# Editing a minibinder against a NifU N-terminal domain

The binder covers a mostly helical surface on a Campylobacterota protein containing a NifU N-terminal domain, of the NIF iron-sulfur cluster assembly system. Nonpolar side chains line this surface, with charged ones along its edges.

Target: MENTLNQEIIEHLMHPKNYGPLENPTGVGVGHSEESGEFVIFYLSCEAETLNGVGYATNGCHDTVVLGSMFTEMIKGETLSYAAAAAEKLREKVAQGPAKQQACAQMVLTAFEAAQINQRHRHEGSDEELHAIEIDMKCEVEG

Starting design, 71 residues: KLSAKQWLELADAVVDELIKQGISNPSIIVFIYKEFSKAAKKGADPEVIKEFFSEYLSPETIKKILKKINQ

Predicted structure:
Amino acid sequence: MENTLNQEIIEHLMHPKNYGPLENPTGVGVGHSEESGEFVIFYLSCEAETLNGVGYATNGCHDTVVLGSMFTEMIKGETLSYAAAAAEKLREKVAQGPAKQQACAQMVLTAFEAAQINQRHRHEGSDEELHAIEIDMKCEVEG
Amino acid sequence: KLSAKQWLELADAVVDELIKQGISNPSIIVFIYKEFSKAAKKGADPEVIKEFFSEYLSPETIKKILKKINQ
Repeated sequence: MENTLNQEIIEHLMHPKNYGPLENPTGVGVGHSEESGEFVIFYLSCEAETLNGVGYATNGCHDTVVLGSMFTEMIKGETLSYAAAAAEKLREKVAQGPAKQQACAQMVLTAFEAAQINQRHRHEGSDEELHAIEIDMKCEVEG
Repeated sequence: KLSAKQWLELADAVVDELIKQGISNPSIIVFIYKEFSKAAKKGADPEVIKEFFSEYLSPETIKKILKKINQ
């Protein structure tokens, strides 16, 4: 660790890892909010249980870009079960904080969940090209 | 020198302390778990987290966390 935490956040914002589609994904998922118009697309490429490739794209805020970069970097090359456990740990910790800070986790992790669903559907014989999940983001009208 | 399990406990403690201070940005949380996992694999000195978190956590707070983990 040669950098501070803030320097690493800036690096992931300016040079996001794994940003963009995969050429031959085994699963594609979308998490989206009709209220905000924001979305995350998550691309998986699995061979057996291993995530050989990951990709994501978003029209969301800087926090969503950074989270996608860091999450995909953490899970790429790992097992799908490791990635699912990491996702659950993140949900658990974020839920202990303010609801306002939960939105980008909901976006990224829901897209990841949707990609897993699409992968399972494809394995079961579906010609589904992607799975989309609408995010029920709790918003308080702030005026 | 900490085991992989102790590095995970350290990550949990740092994340919990940040949340207690109102910092629950998901990117920060993921980054901590990712980097502490890498540090465990490299056998890094846990003292490096003092500088890394210097903009968020006081040296006294980090010292207390490290003391608890090393019990």

All structures and binding changes here are computed, not measured. Each candidate is made from, and compared with, the working design, meaning the best so far.

## 1. Ile19→Val

The Ile19→Val mutant should bind less avidly than the working design. Ile19, in the binder's first helix, rests against target Lys93 and Gln96. Valine, one carbon shorter, may reach them poorly, though the mutant has no reliable pose to show this.

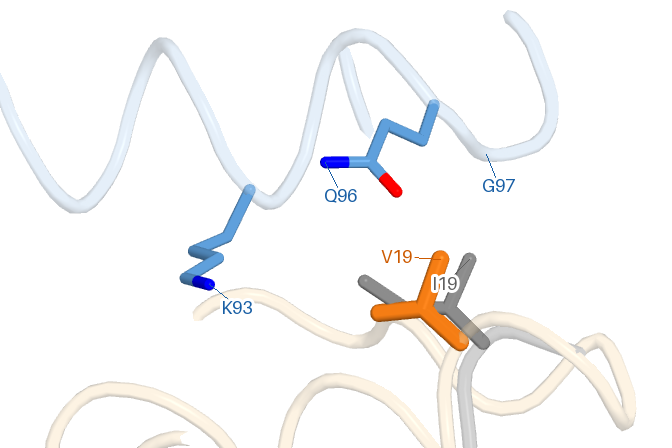
Ile19→Val near target Lys93 and Gln96, with the old side chain gray, the new one orange and target residues blue. Here and below, any dashes link polar atoms that lie close in one sampled model; the text follows the consensus of the predictions, so the two can differ.

## 2. Tyr33→Ala, Glu55→Asp

These edits leave the predicted hold much looser, and the pose uncertain. Alanine removes a second-helix ring that lies against target Lys89 and Lys93. Aspartate shortens a loop residue that hydrogen-bonds to target Asn6. Either loss could matter.

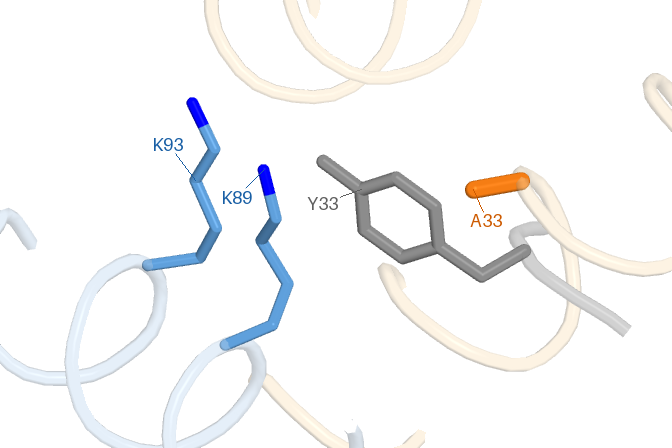
Tyr33→Ala, laid onto the earlier pose, near target Lys89 and Lys93.

## 3. Pro26→Phe, Phe36→Lys, Tyr56→Asn

This set greatly weakens the modelled interaction, and no dependable pose emerges. Pro26 sits against target Leu67, Val94 and Ala105, where phenylalanine may be too bulky. The other edits remove rings that contact target Met1, Leu5 and Asn6.

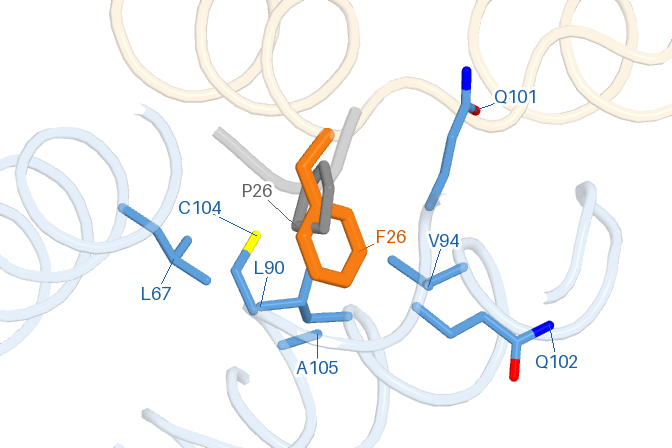
Pro26→Phe, laid onto the earlier pose, near target Leu67, Val94 and Ala105.

## 4. Lys34→Pro, Lys41→Arg

This pair seems to hurt predicted binding, and leaves the placement unresolved. Lys34 touches target Met74 and forms a salt bridge with Glu73, whereas Lys41 only grazes target Glu78. Proline cannot form that bridge and may distort the second helix.

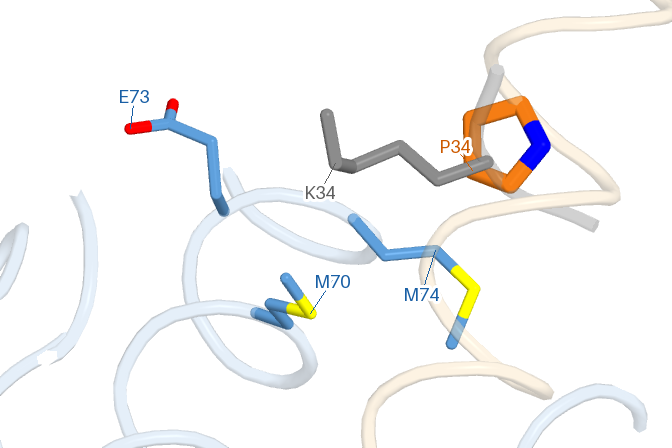
Lys34→Pro near target Met70, Glu73 and Met74.

## 5. Ala4→Lys, Pro26→Ile, Lys34→Leu

There is reason to expect stronger binding from these edits. Lys4, replacing an alanine with no steady contact, meets target Tyr82 and forms a salt bridge with Glu78. Ile26 keeps target Leu67 and Val94, loses Ala105, and reaches Gly97, Pro98, Gln101 and Gln102, with a backbone hydrogen bond to Gln101. Leu34 gives up the Glu73 salt bridge but adds target Met70, a good nonpolar match.

The pose also shifts, so no single edit can claim the gain. All three enter the working design.

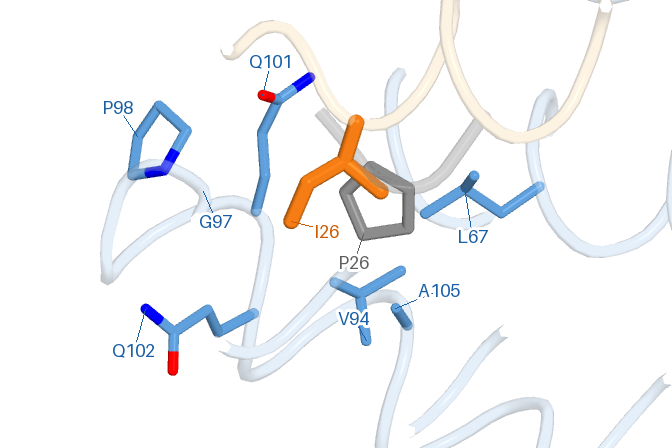
Pro26→Ile among target Leu67, Val94, Pro98 and Gln101.

## 6. Tyr33→Trp, Leu34→Glu

This mutant should bind far less avidly, and has no trustworthy pose. Tyr33 fits among target Met74, Lys89, Leu90 and Lys93, where tryptophan may be crowded. Glutamate at 34 would bring negative charge beside target Glu73.

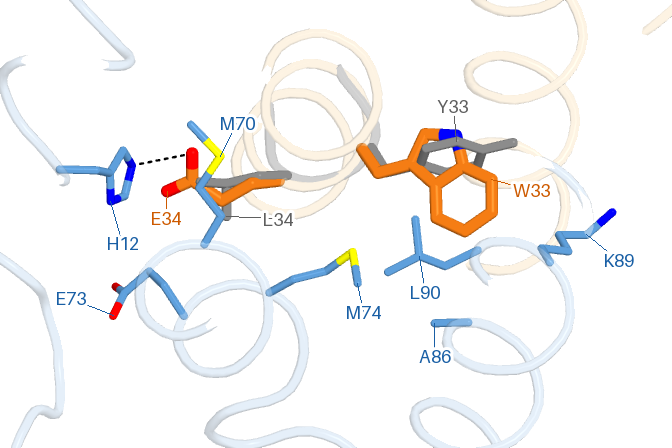
Tyr33→Trp and Leu34→Glu near target Glu73, Met74, Lys89 and Leu90.

## 7. Lys4→Val, Phe31→Tyr

These edits loosen the predicted hold. Val4 keeps target Tyr82 but loses Glu78, and binder Leu8 loses target Lys89. Tyr31 touches the same target residues as phenylalanine: Leu5, Glu8 and Met70. The lost contacts or a poorly accommodated hydroxyl could be responsible.

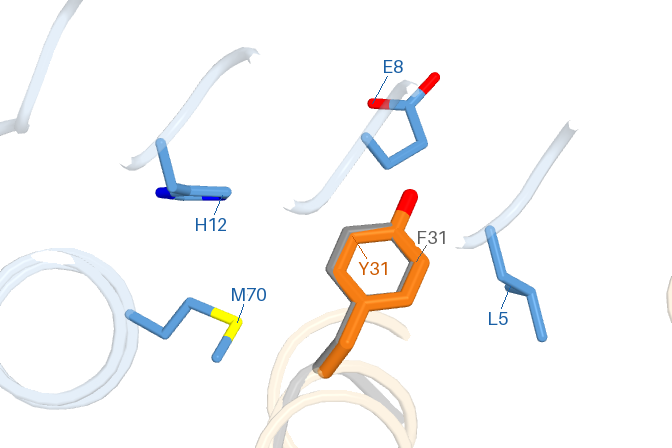
Phe31→Tyr near target Leu5, Glu8 and Met70.

## 8. Asp16→Tyr, Ser37→Leu

This pair sharply weakens the computed interaction, with no settled pose. Tyrosine cannot replace the salt bridge from first-helix Asp16 to target Lys93. Leucine adds bulk where Ser37 only brushes target Met74 and Tyr82.

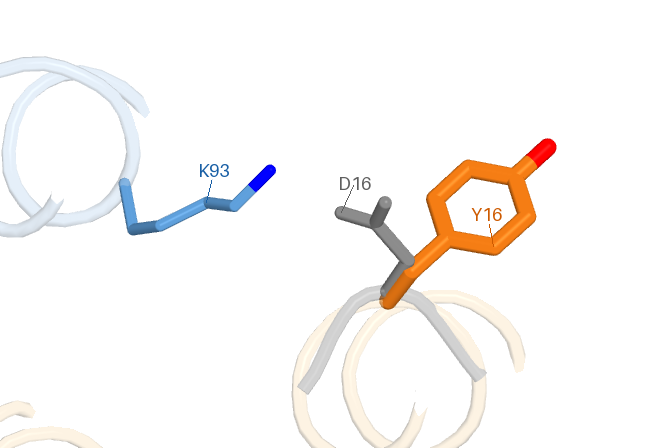
Asp16→Tyr, laid onto the earlier pose, near target Lys93.

## 9. Ser37→Leu, Tyr56→Phe

These edits seem to hurt predicted binding badly. Leu37 settles against target Met74 and Tyr82, while loop residue 56, without its hydroxyl, moves from target Leu5 to Met1. The contacts do not explain so large a drop, although Leu37 is shared with candidate 8.

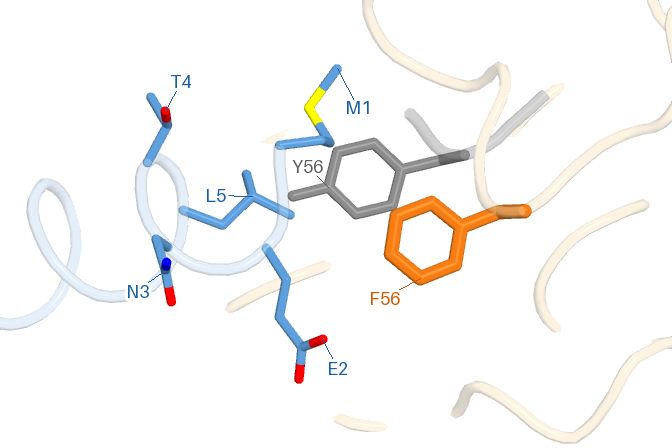
Tyr56→Phe near target Met1 and Leu5.

## 10. Phe31→Tyr, Leu34→Asp, Glu55→Leu

Expect much weaker binding from this combination, whose pose is uncertain. Tyr31 adds a hydroxyl near target Met70, and Glu55 has little contact to lose. Asp34 replaces nonpolar packing with an acid near target Glu73, so repulsion is plausible, as in candidate 6.

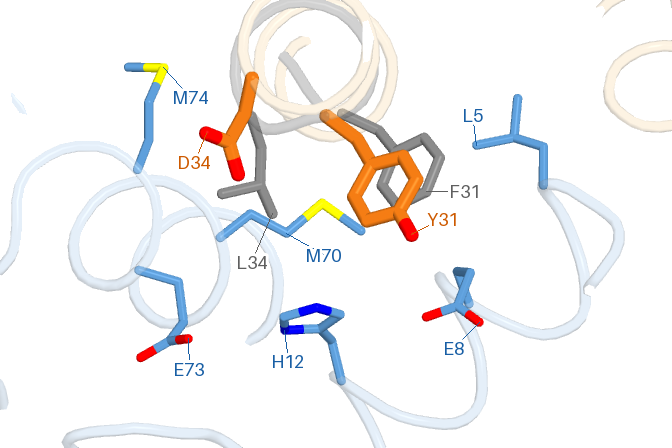
Phe31→Tyr and Leu34→Asp near target Glu8, Met70, Glu73 and Met74.

## 11. Val30→Phe

The Val30→Phe mutant should bind more avidly. Valine, in the second helix, touches target Leu67, Met70 and Leu90. Phenylalanine keeps these and extends to Phe71, Val94, Ala105 and Leu109. The ring apparently fills a hydrophobic pocket that valine leaves partly empty. This lone edit earns the credit and joins the working design.

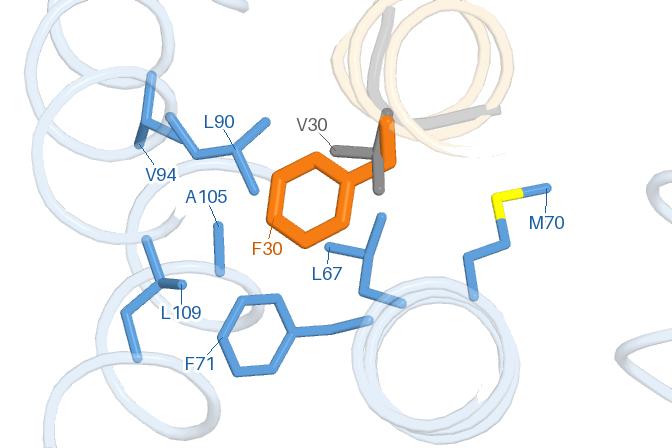
Val30→Phe among target Leu67, Met70, Phe71, Leu90 and Leu109.

## 12. Lys41→Arg

This edit leaves the predicted hold about as it was. Both side chains form a salt bridge with target Glu78, while hydrogen bonding moves from the target backbone at Lys76 to that at Glu73 and Met74. Either cation seems adequate, which casts suspicion on the proline in candidate 4. Lys41 stays.

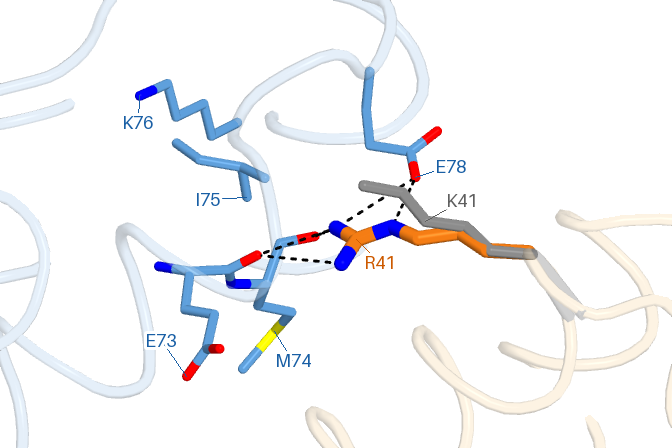
Lys41→Arg near target Glu73, Met74, Lys76 and Glu78.

## 13. Lys4→Leu, Ile29→Phe, Tyr33→Arg

This trio leaves the modelled interaction essentially alone. Leu4 loses the bridge to target Glu78, and Phe29 touches target Lys93 just as isoleucine does. Arg33 keeps target Met74, Lys89 and Leu90, trading Lys93 for Ala86; its long stem may stand in for the ring. Gains and losses could be cancelling. None is kept.

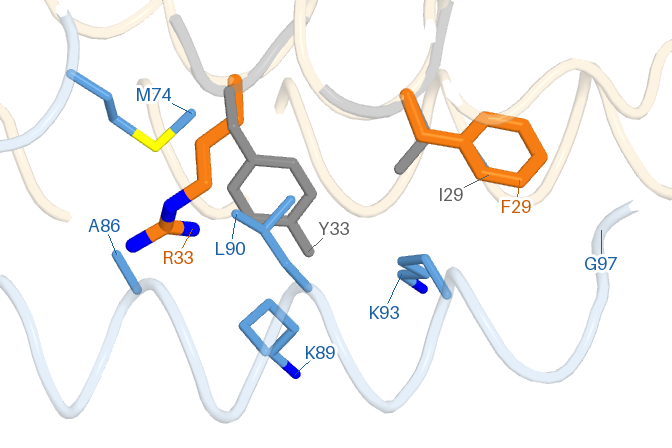
Tyr33→Arg and Ile29→Phe near target Met74, Ala86, Leu90 and Lys93.

## 14. Phe31→Ala, Ala39→Leu

This pair seems to help predicted binding. Ala31 keeps target Leu5 but loses Glu8 and Met70, while position 39 makes no steady contact before or after. Nearby, binder Ile28, Ile32 and Leu34 gain target Ile9, Leu5 and His12, respectively. Removing the ring may let the helix seat better, though an indirect effect of Leu39 remains possible. Both edits carry forward.

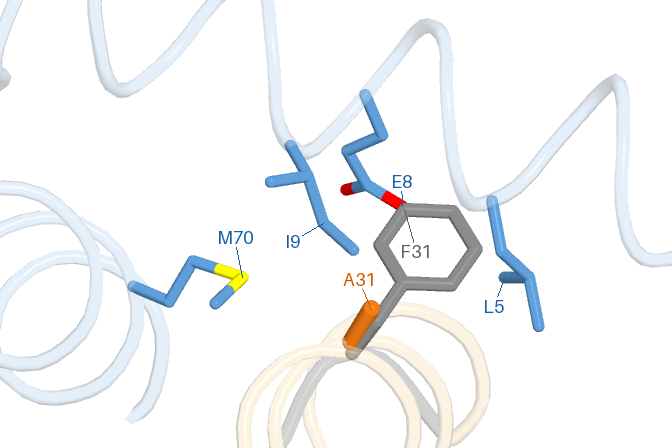
Phe31→Ala near target Leu5, Glu8, Ile9 and Met70.

## 15. Glu35→Pro, Ser37→Gln

There is reason to expect far weaker binding here. Pro35 removes both packing and a like-charge approach to target Glu8. Gln37 gains hydrogen bonds to target Glu78, Tyr82 and the Met74 backbone, but binder Lys4 and Leu8 lose packing in that area. Glutamine may displace them, or proline may strain the helix.

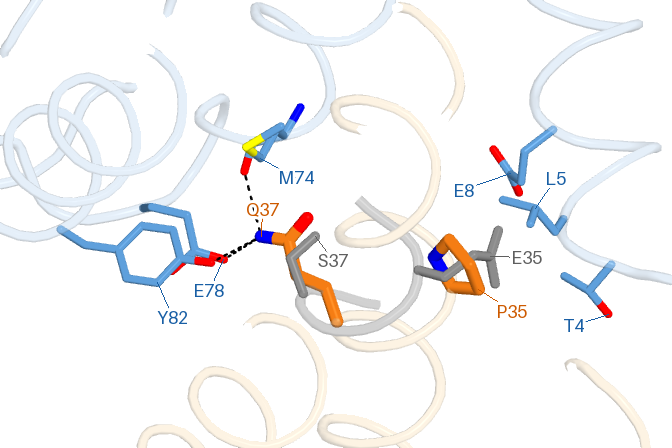
Ser37→Gln and Glu35→Pro near target Glu8, Met74, Glu78 and Tyr82.

## 16. Ile26→Tyr, Leu34→Lys, Ser37→Ile

This mutant should bind less avidly. Tyr26 hydrogen-bonds to the target backbone at Val94 and Pro98 but loses Leu67. Lys34 forms salt bridges with target Glu8 and Glu73, and Ile37 contacts target Met74, Glu78 and Tyr82. The new polar bonds may not repay the cost of shedding water and the packing lost by binder Lys4, Ile19 and Ile28.

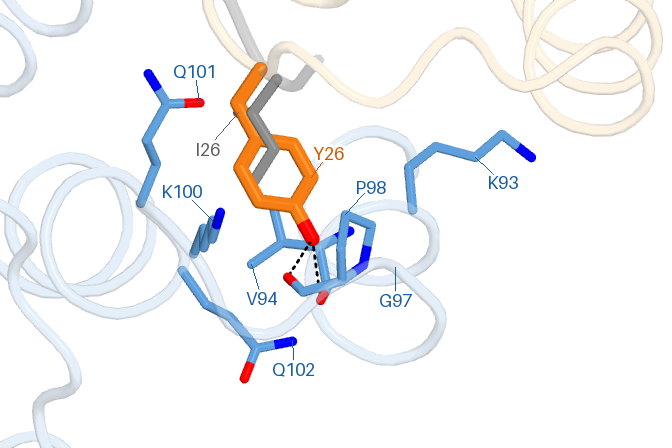
Ile26→Tyr near target Val94, Pro98 and Gln101.

## What this target wants

Candidate 14 is the best overall, with a confidently modelled interface and far stronger predicted binding than the start. It carries Ala4→Lys, Pro26→Ile, Val30→Phe, Phe31→Ala, Lys34→Leu and Ala39→Leu.

Final design: KLSKKQWLELADAVVDELIKQGISNISIIFAIYLEFSKLAKKGADPEVIKEFFSEYLSPETIKKILKKINQ

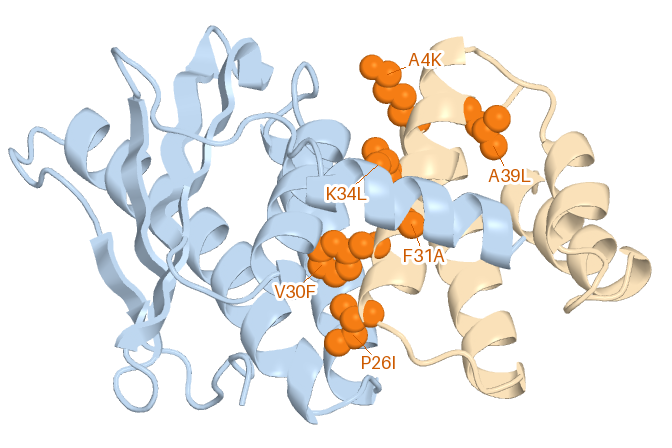
The final complex, target pale blue and binder pale orange, with side chains that differ from the start as orange spheres.

The predictions favor a largely nonpolar face on the binder's second helix. The clearest evidence is for phenylalanine at 30, in the pocket lined by target Leu67, Met70, Phe71 and Leu109. Around it, on evidence from combined edits, they favor aliphatic Ile26 and Leu34, small Ala31, and a long side chain at 33, tyrosine or possibly arginine.

At the edges, the favored design keeps Ile19 against target Lys93 and Gln96, acids at 12 and 16 facing target Lys89 and Lys93, and a cation at 41 facing target Glu78. Binder Lys4 also pairs with Glu78 but appears replaceable. Binder Phe52, Phe53 and Tyr56 cover the target's N-terminus.

The predictions argue against shortening Ile19 to valine. They also disfavor aromatic rings at 26, acids at 34, proline at 34 or 35, and enlarging Ser37, although each of these appears only alongside other edits.